The target is DNA-directed RNA polymerase subunit omega from Thermotoga petrophila: MEKMVKFNLRYDELLKKIPYKYAIPVVVAKRAEAIREYAKPFVITDDENPVSIAFMELSLNYIRIKNEEILKALIPKVK

The starting antibody Fv, numbered sequentially along each chain: VH: QVQLQESGPGLVKPSQTLSLTCSFSGFSLSTSRYLVGWIRQPSGKGLEWLAYITRRGREYYNPSLKSRLTISKDTSKNQVSLKITSVTAADTAVYFCARLRNMRLKYWGQGTLVTVSS VL: DIQMTQSTSSLSASVGDRVTITCRASQRINNLLAWYQQKPGKAVKLLIYYASTLESGVPSRFSGSGSGTDYTLTISSLQQEDFATYFCQQAVIYPATFGQGTKLEIK

Predicted complex (target, then binder):
Amino acid sequence: MEKMVKFNLRYDELLKKIPYKYAIPVVVAKRAEAIREYAKPFVITDDENPVSIAFMELSLNYIRIKNEEILKALIPKVK
Amino acid sequence: QVQLQESGPGLVKPSQTLSLTCSFSGFSLSTSRYLVGWIRQPSGKGLEWLAYITRRGREYYNPSLKSRLTISKDTSKNQVSLKITSVTAADTAVYFCARLRNMRLKYWGQGTLVTVSS
Amino acid sequence: DIQMTQSTSSLSASVGDRVTITCRASQRINNLLAWYQQKPGKAVKLLIYYASTLESGVPSRFSGSGSGTDYTLTISSLQQEDFATYFCQQAVIYPATFGQGTKLEIK
Repeated sequence: MEKMVKFNLRYDELLKKIPYKYAIPVVVAKRAEAIREYAKPFVITDDENPVSIAFMELSLNYIRIKNEEILKALIPKVK
Repeated sequence: QVQLQESGPGLVKPSQTLSLTCSFSGFSLSTSRYLVGWIRQPSGKGLEWLAYITRRGREYYNPSLKSRLTISKDTSKNQVSLKITSVTAADTAVYFCARLRNMRLKYWGQGTLVTVSS
Repeated sequence: DIQMTQSTSSLSASVGDRVTITCRASQRINNLLAWYQQKPGKAVKLLIYYASTLESGVPSRFSGSGSGTDYTLTISSLQQEDFATYFCQQAVIYPATFGQGTKLEIK
């Protein structure tokens, strides 16, 4: 069985960073759109899906969730 | 059976353009998510990655040589080509093509020696 | 850029020995590391990928371990055919980089 068929994205580890879990979709979508339109990925990959590429970049710490992005993701849910 | 074979000029004069072709079989860039690329090895030295190209034509270049490298593909012929401009003796090496999939290079060609000499 | 460092350029060992070859990445690479074997005049052969997964057809005496920045290739009982140069590589993080290689010489 080929372990590299599925890049080992550790969603459970990402989610344990509670301040960051609400920002993950926002950061990934923003990065994916940049990859789709103009940006070069930070990773070399045969995956053509910009969302998957952005997740890989986030899991490898080549993009990060900034405090302002956390706040934007939490605007409707700020208590 | 996956196979890759390099073909090149053998001898190139300094300042000229080195052109290499990788012909492959057992897979296709038109329908599969593989990268094909180039790695070189000067005599007695380590391996140096040069470039990859994807099915959709995204190109990755080693930034230390980026301005001199051009990778291209001819999907109908199952070929990937590399050009290196303005060659010097430092470009003398064995050139390998290889296929990247699932984050590893399982399939390599046998390599072709290119010598840059007057 | 991620530098891959194999601090030992050559090793000598005898048939039957346990041999360990090390590779250090200049930053964390999340086990995205492969080991390759090269014999003079031959095509490069993949041994280990994803730090510890054995490629099909590779003898079980080869194993990989490590995490973060520090990785090792181990040959548990060295055979005559294992005389070769061994390279680590990270292939995923742009730009792709190889270690300098460790030449294994059999006494």

All structures and binding outcomes here are computed predictions, not measurements.

Problem 1. Rate light-chain V92L for predicted binding: helps, hurts, or neutral?

Solution. Neutral, so the starting design remains the parent, the best design so far, on which each round builds. This CDR-L3 residue keeps its backbone hydrogen bond with target I44, but trades packing against V43 for L60 and Y62 as the pose shifts.

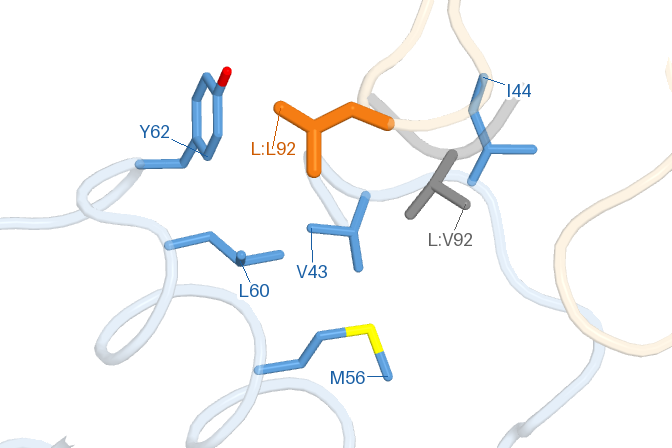
Light-chain V92L near target V43, I44, L60 and Y62, with the old side chain gray, the new orange and the target blue. Each close-up shows one of several predicted models, with close polar atoms joined by dashes; the discussion ignores those that don't recur across predictions.

Problem 2. After heavy-chain M103V and light-chain L32I+Y49W+T53Q, is the antibody predicted to attach better?

Solution. No, about as before. Heavy-chain V103 and light-chain I32 and W49 gather around target V5, while light-chain W49 and Q53 reach target K3. The antibody shifts, and light-chain position 32 leaves target L60, so gains may offset losses.

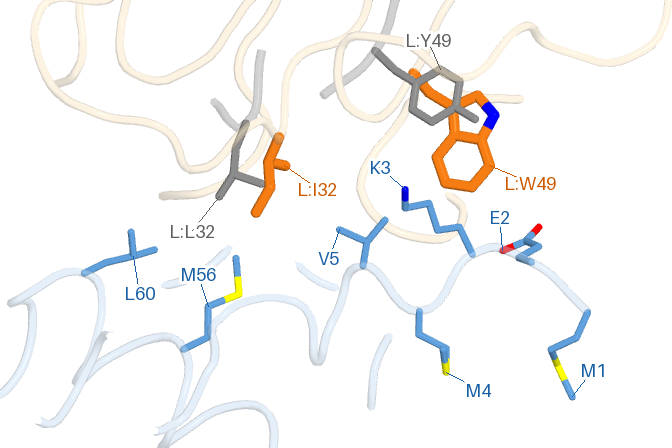
Light-chain L32I+Y49W near target K3, V5 and L60.

Problem 3. True or false: heavy-chain Y60H would outperform the parent in predicted binding.

Solution. False, the two would tie. The CDR-H2 tyrosine hydrogen-bonds to the backbone of target V43 and rests against I44. With histidine, the pose is too uncertain to show what replaces those contacts.

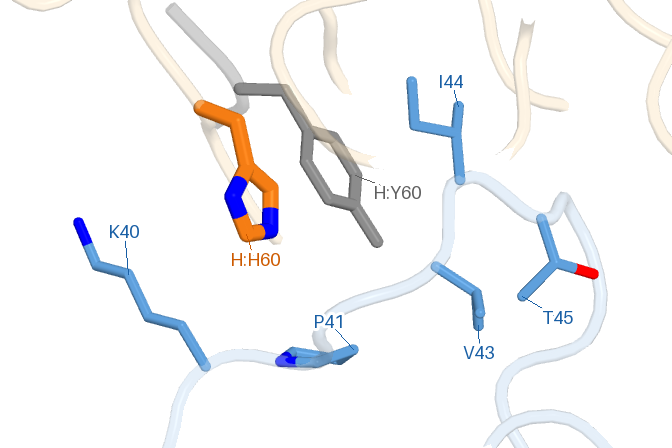
Heavy-chain Y60H near target P41, V43 and I44.

Problem 4. Explain briefly how heavy-chain Y60S changes predicted binding.

Solution. It erodes predicted binding. Serine gives up the ring that lies against target I44, but this variant cannot be placed reliably, so the cause stays open.

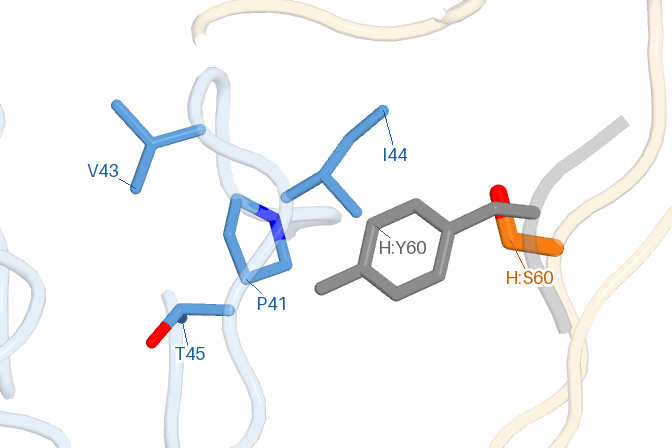
Heavy-chain Y60S beside target V43 and I44.

Problem 5. Does heavy-chain N102S help, hurt, or make no difference to modelled binding?

Solution. It makes no clear difference. This CDR-H3 residue leaves target V5 and only grazes D46. Target E48 exchanges one salt-bridge partner for another, heavy-chain R55 for R58.

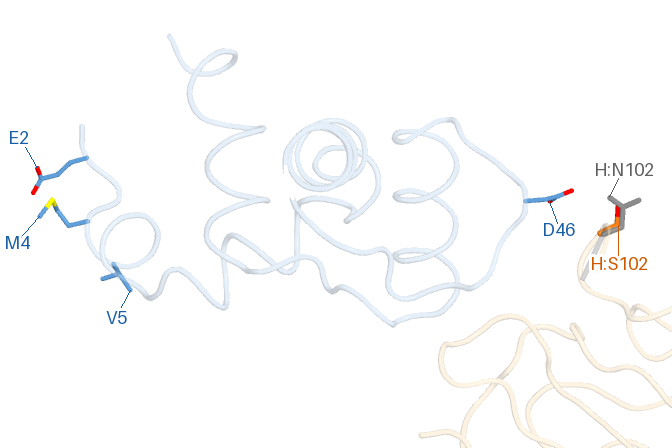
Heavy-chain N102S with target V5 and D46.

Problem 6. Could you say whether heavy-chain N102G is expected to improve attachment?

Solution. No, it stays about as before. Glycine gives up packing against target V5 and hydrogen-bonds to D46 through its own backbone, plausibly an even trade.

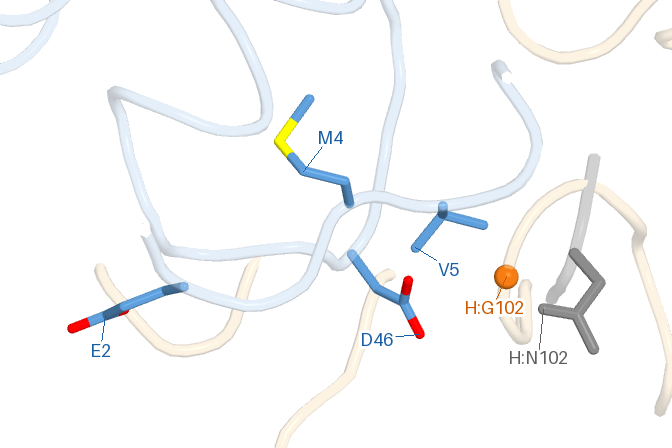
Heavy-chain N102G with target V5 and D46.

Problem 7. True or false: heavy-chain Y60T is predicted to bind better than the parent.

Solution. False, they tie. Threonine makes no lasting contact, but in the shifted pose heavy-chain R33 forms a salt bridge with target D46, and heavy-chain T54 hydrogen-bonds to target E48. These may compensate for the missing ring.

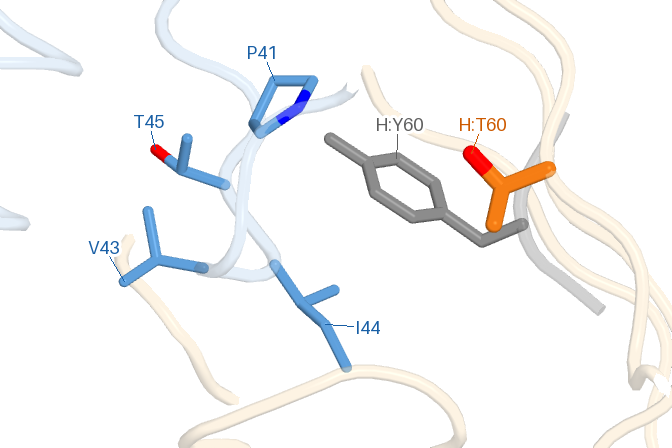
Heavy-chain Y60T near target V43, I44 and T45.

Problem 8. How does heavy-chain S32D+Y60H+N102S+M103K change computed binding?

Solution. It leaves it about as is. Heavy-chain S102 hydrogen-bonds to target E2 and D46, and heavy-chain K103 to the backbone of target I44. However, the pose moves and heavy-chain W49, Y52 and position 60 lose their packing against that isoleucine, perhaps cancelling the polar gains.

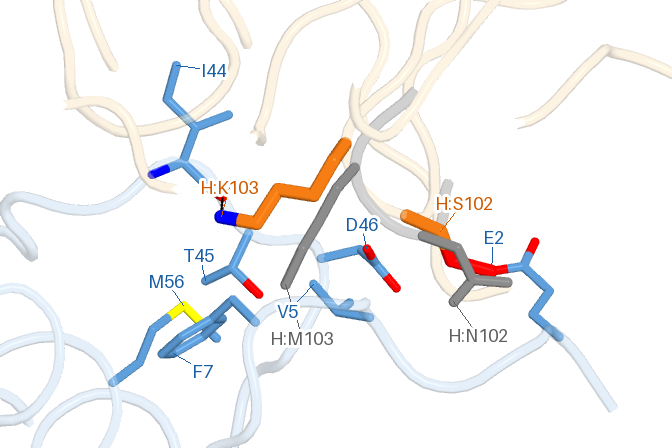
Heavy-chain N102S+M103K near target E2, I44 and D46.

Problem 9. Rate heavy-chain M103G for predicted binding: helps, hurts, or neutral?

Solution. It helps, and M103G joins the parent. The CDR-H3 methionine only brushes target M56, and glycine makes no stable contact, but heavy-chain Y60 gains a hydrogen bond to the backbone of target T45. Removing underused bulk may let neighbouring loops settle better.

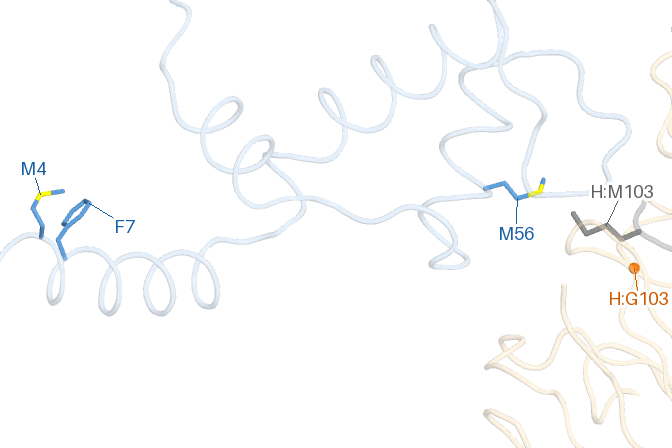
Heavy-chain M103G with target M4, F7 and M56.

Problem 10. After heavy-chain T54S+R56L+N102G+K106F, is the antibody predicted to attach better?

Solution. No, less well. Heavy-chain S54 and L56 hydrogen-bond to target E48, though the arginine's salt bridge goes, and heavy-chain F106 meets target E2. Heavy-chain Y60 loses its bonds to the target backbone at V43 and T45, a possible cost that no single substitution can be blamed for.

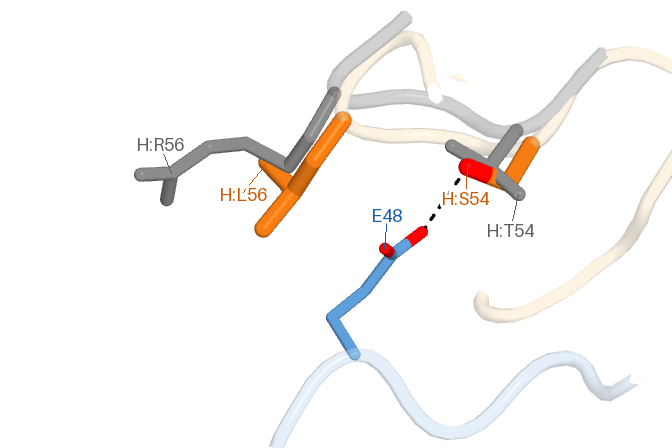
Heavy-chain T54S+R56L beside target E48, with the old binder laid onto the new pose.

Problem 11. True or false: heavy-chain N102G, now beside G103, would outperform the parent in modelled binding.

Solution. False, they would tie. Neither residue at position 102 holds the target steadily. Heavy-chain R101 gains a salt bridge with target D46, while heavy-chain Y60 loses its bond to target T45.

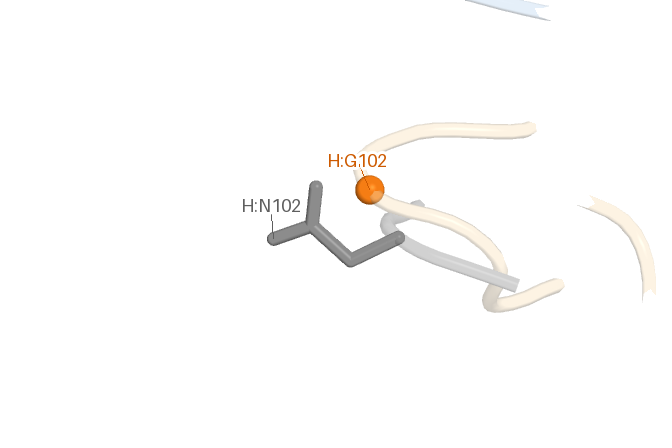
Heavy-chain N102G, with no target residue close enough to draw.

Problem 12. Explain briefly what heavy-chain R33Y+Y52L+T54L+R56I does to predicted binding.

Solution. It weakens predicted binding. The parent's arginines meet target D46 and E48, and its tyrosine contacts I44. Uncharged, largely hydrophobic replacements probably suit that acidic stretch poorly, although there is no dependable pose to confirm it.

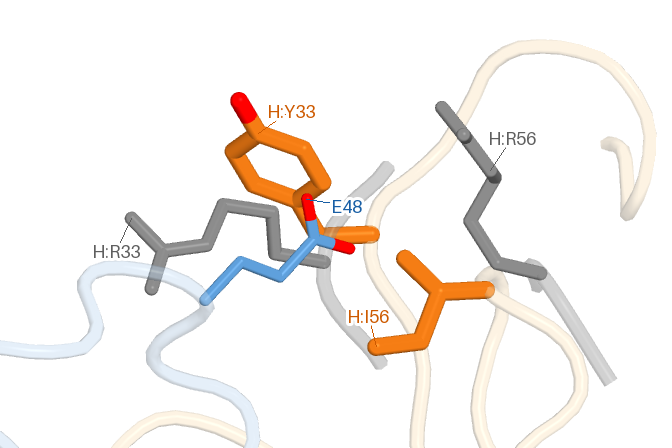
Heavy-chain R33Y+R56I near target E48, with the old binder overlaid on the new pose.

Problem 13. Are heavy-chain R33K+R56Y+R58L and light-chain R28L together predicted to help, hurt, or be neutral?

Solution. They hurt. The heavy-chain arginines contact target D46, E48 and the D47 backbone, while the backbone of light-chain R28 bonds to target Y62. Losing positive charge near the acidic loop may matter, but the new pose is unresolved.

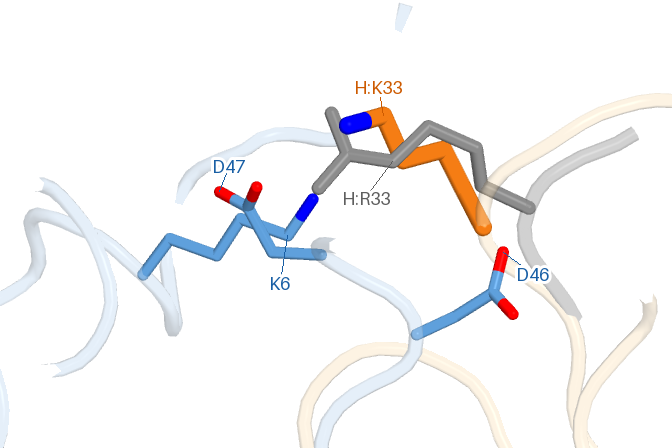
Heavy-chain R33K near target K6, D46 and D47, with the old binder overlaid on the new pose.

Problem 14. With heavy-chain R56L+N102G and light-chain N30H+L32Y, is attachment expected to improve?

Solution. Yes, and all four substitutions enter the parent. In CDR-L1, H30 and Y32 keep the packing against target L60, and the histidine preserves the hydrogen bond to its backbone. Heavy-chain L56 lies against target E48 without the former salt bridge, and heavy-chain G102 has no persistent contact. Rings may cover the target leucine better, but the contacts do not single out a cause.

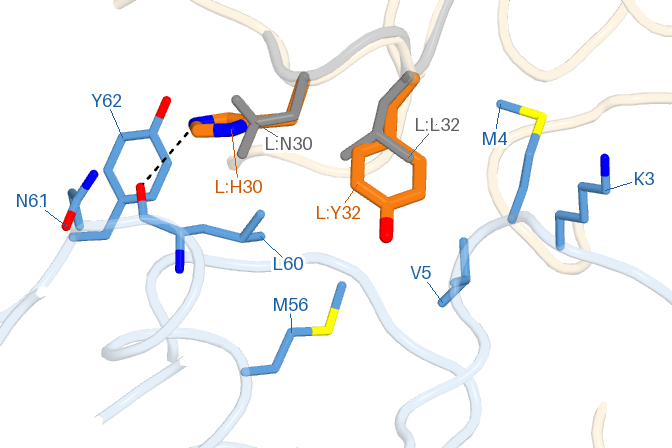
Light-chain N30H+L32Y near target M56, L60 and Y62, with the old binder overlaid on the new pose.

Problem 15. True or false: heavy-chain T54S would outperform the parent in predicted binding.

Solution. True, and it is carried forward. Neither side chain at this CDR-H2 position touches the target consistently, so the effect seems indirect. With the methyl group gone, heavy-chain Y60 replaces R58 against target P41, and the backbone of heavy-chain G103 bonds to target D46.

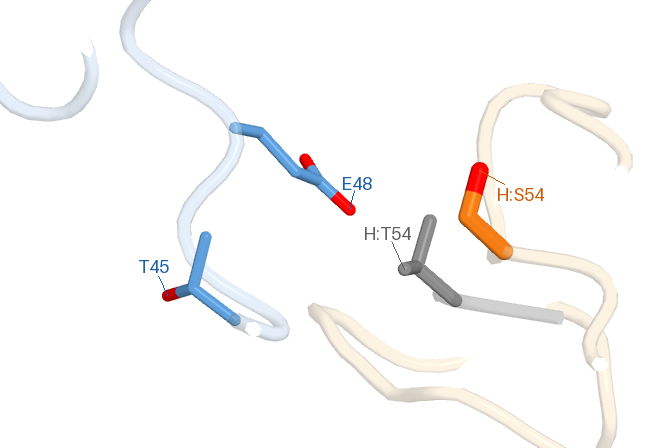
Heavy-chain T54S near target T45 and E48.

Problem 16. How do heavy-chain Y52I+Y60W+G102H and light-chain A91V change computed binding?

Solution. They erode it. Heavy-chain H102 keeps the backbone bond to target D46, but heavy-chain L100 and G103 lose their hold on that aspartate. Heavy-chain W60 only skims target K40 and P41. Added bulk may disturb the fit, though no substitution is isolated.

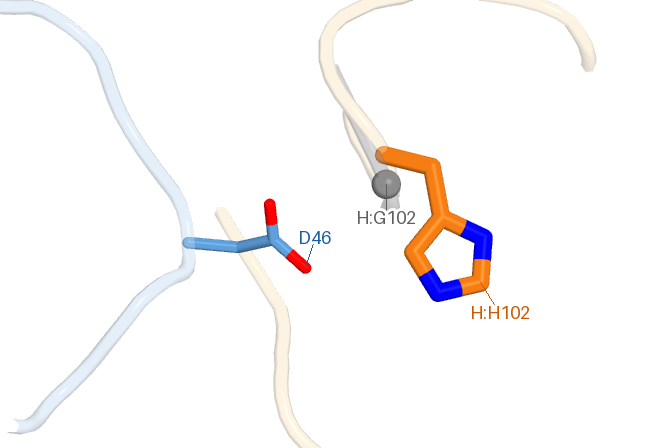
Heavy-chain G102H beside target D46.

Problem 17. Rate heavy-chain R33H for predicted binding: helps, hurts, or neutral?

Solution. Neutral. The CDR-H1 histidine rests against target M1 and D46 but lacks arginine's salt bridge. New hydrogen bonds from heavy-chain S54, R55 and L56 to target E48 may make up the difference.

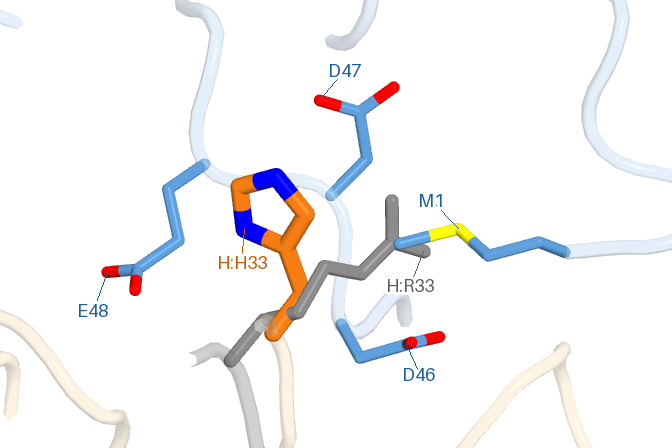
Heavy-chain R33H with target M1, D46 and E48.

Problem 18. After heavy-chain Y34A+L56N+Y60M and light-chain A91F, is the antibody predicted to attach better?

Solution. No, about as before. Heavy-chain M60 lies along target K40 and P41, apparently standing in for tyrosine, while the other new residues make only glancing contact. Some contacts with target T45 and D46 disappear, including the heavy-chain G103 bond, without an evident net cost.

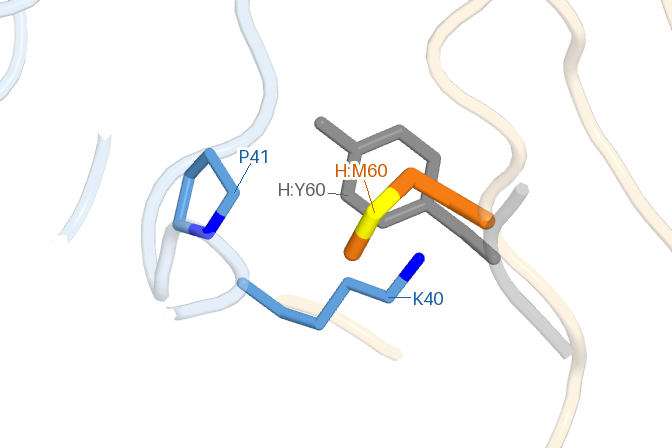
Heavy-chain Y60M beside target K40 and P41.

Problem 19. True or false: heavy-chain L56N+G102N with light-chain H30E+Y94L would outperform the parent in predicted binding.

Solution. False, it would underperform by a wide margin. Light-chain E30 loses histidine's bond to the target L60 backbone and its packing against Y62. Light-chain L94 keeps the backbone bond with target F42 but leaves V43. Both heavy-chain asparagines hydrogen-bond to the target, and each appears in earlier ties, so suspicion falls on the light-chain pair, without proof.

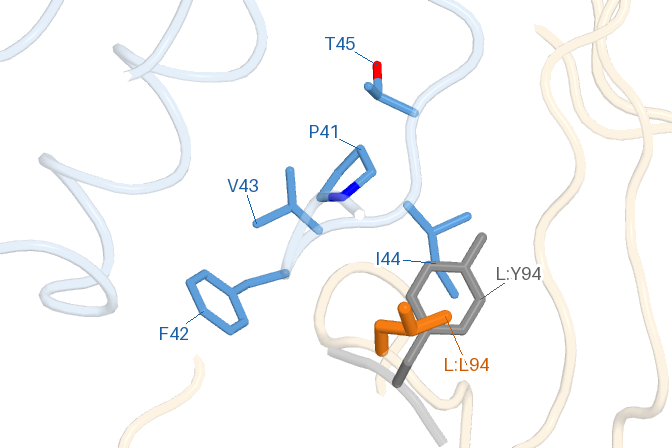
Light-chain Y94L near target F42, V43 and I44.

The best design, from round 15, carries heavy-chain T54S+R56L+N102G+M103G and light-chain N30H+L32Y. It is predicted to bind far better than the start, with moderate confidence in its interface.

Its sequence: VH: QVQLQESGPGLVKPSQTLSLTCSFSGFSLSTSRYLVGWIRQPSGKGLEWLAYISRLGREYYNPSLKSRLTISKDTSKNQVSLKITSVTAADTAVYFCARLRGGRLKYWGQGTLVTVSS VL: DIQMTQSTSSLSASVGDRVTITCRASQRIHNYLAWYQQKPGKAVKLLIYYASTLESGVPSRFSGSGSGTDYTLTISSLQQEDFATYFCQQAVIYPATFGQGTKLEIK

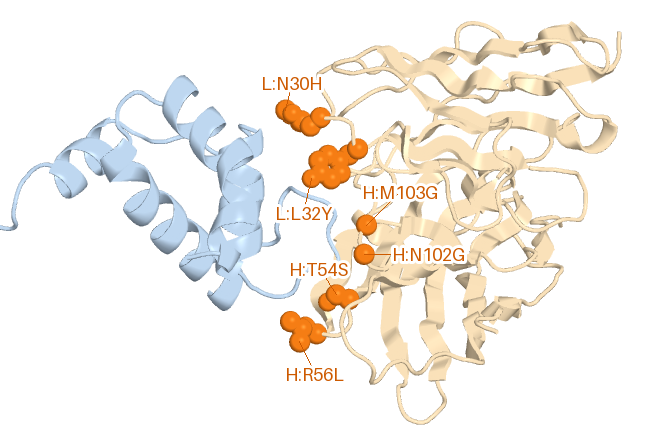
The whole final complex, with the target pale blue, the binder pale orange and the substituted side chains as orange spheres.

The predictions favor a light chain that covers the target's hydrophobic surface and bonds to its backbone. Rings at light-chain 30 and 32 together cover target M56, L60 and Y62. Light-chain V92, I93 and Y94 supply nonpolar and aromatic packing around target F42 to I44 and Y62, with backbone bonds at F42 and I44.

For target D46 and E48, they favor positive or hydrogen-bonding partners: heavy-chain R33 and R55 form salt bridges, although histidine serves at 33 and position 56 need not be charged. Small residues suit heavy-chain 54 and 103, and the glycines at 102 and 103 offer their backbones to target D46. Heavy-chain 60 rests a tyrosine against target P41 and tolerates several replacements, though not serine.

On the evidence of combined substitutions only, the predictions disfavor stripping several arginines from around the acidic loop, adding bulk at heavy-chain 60 and 102 together, and replacing both light-chain H30 and Y94.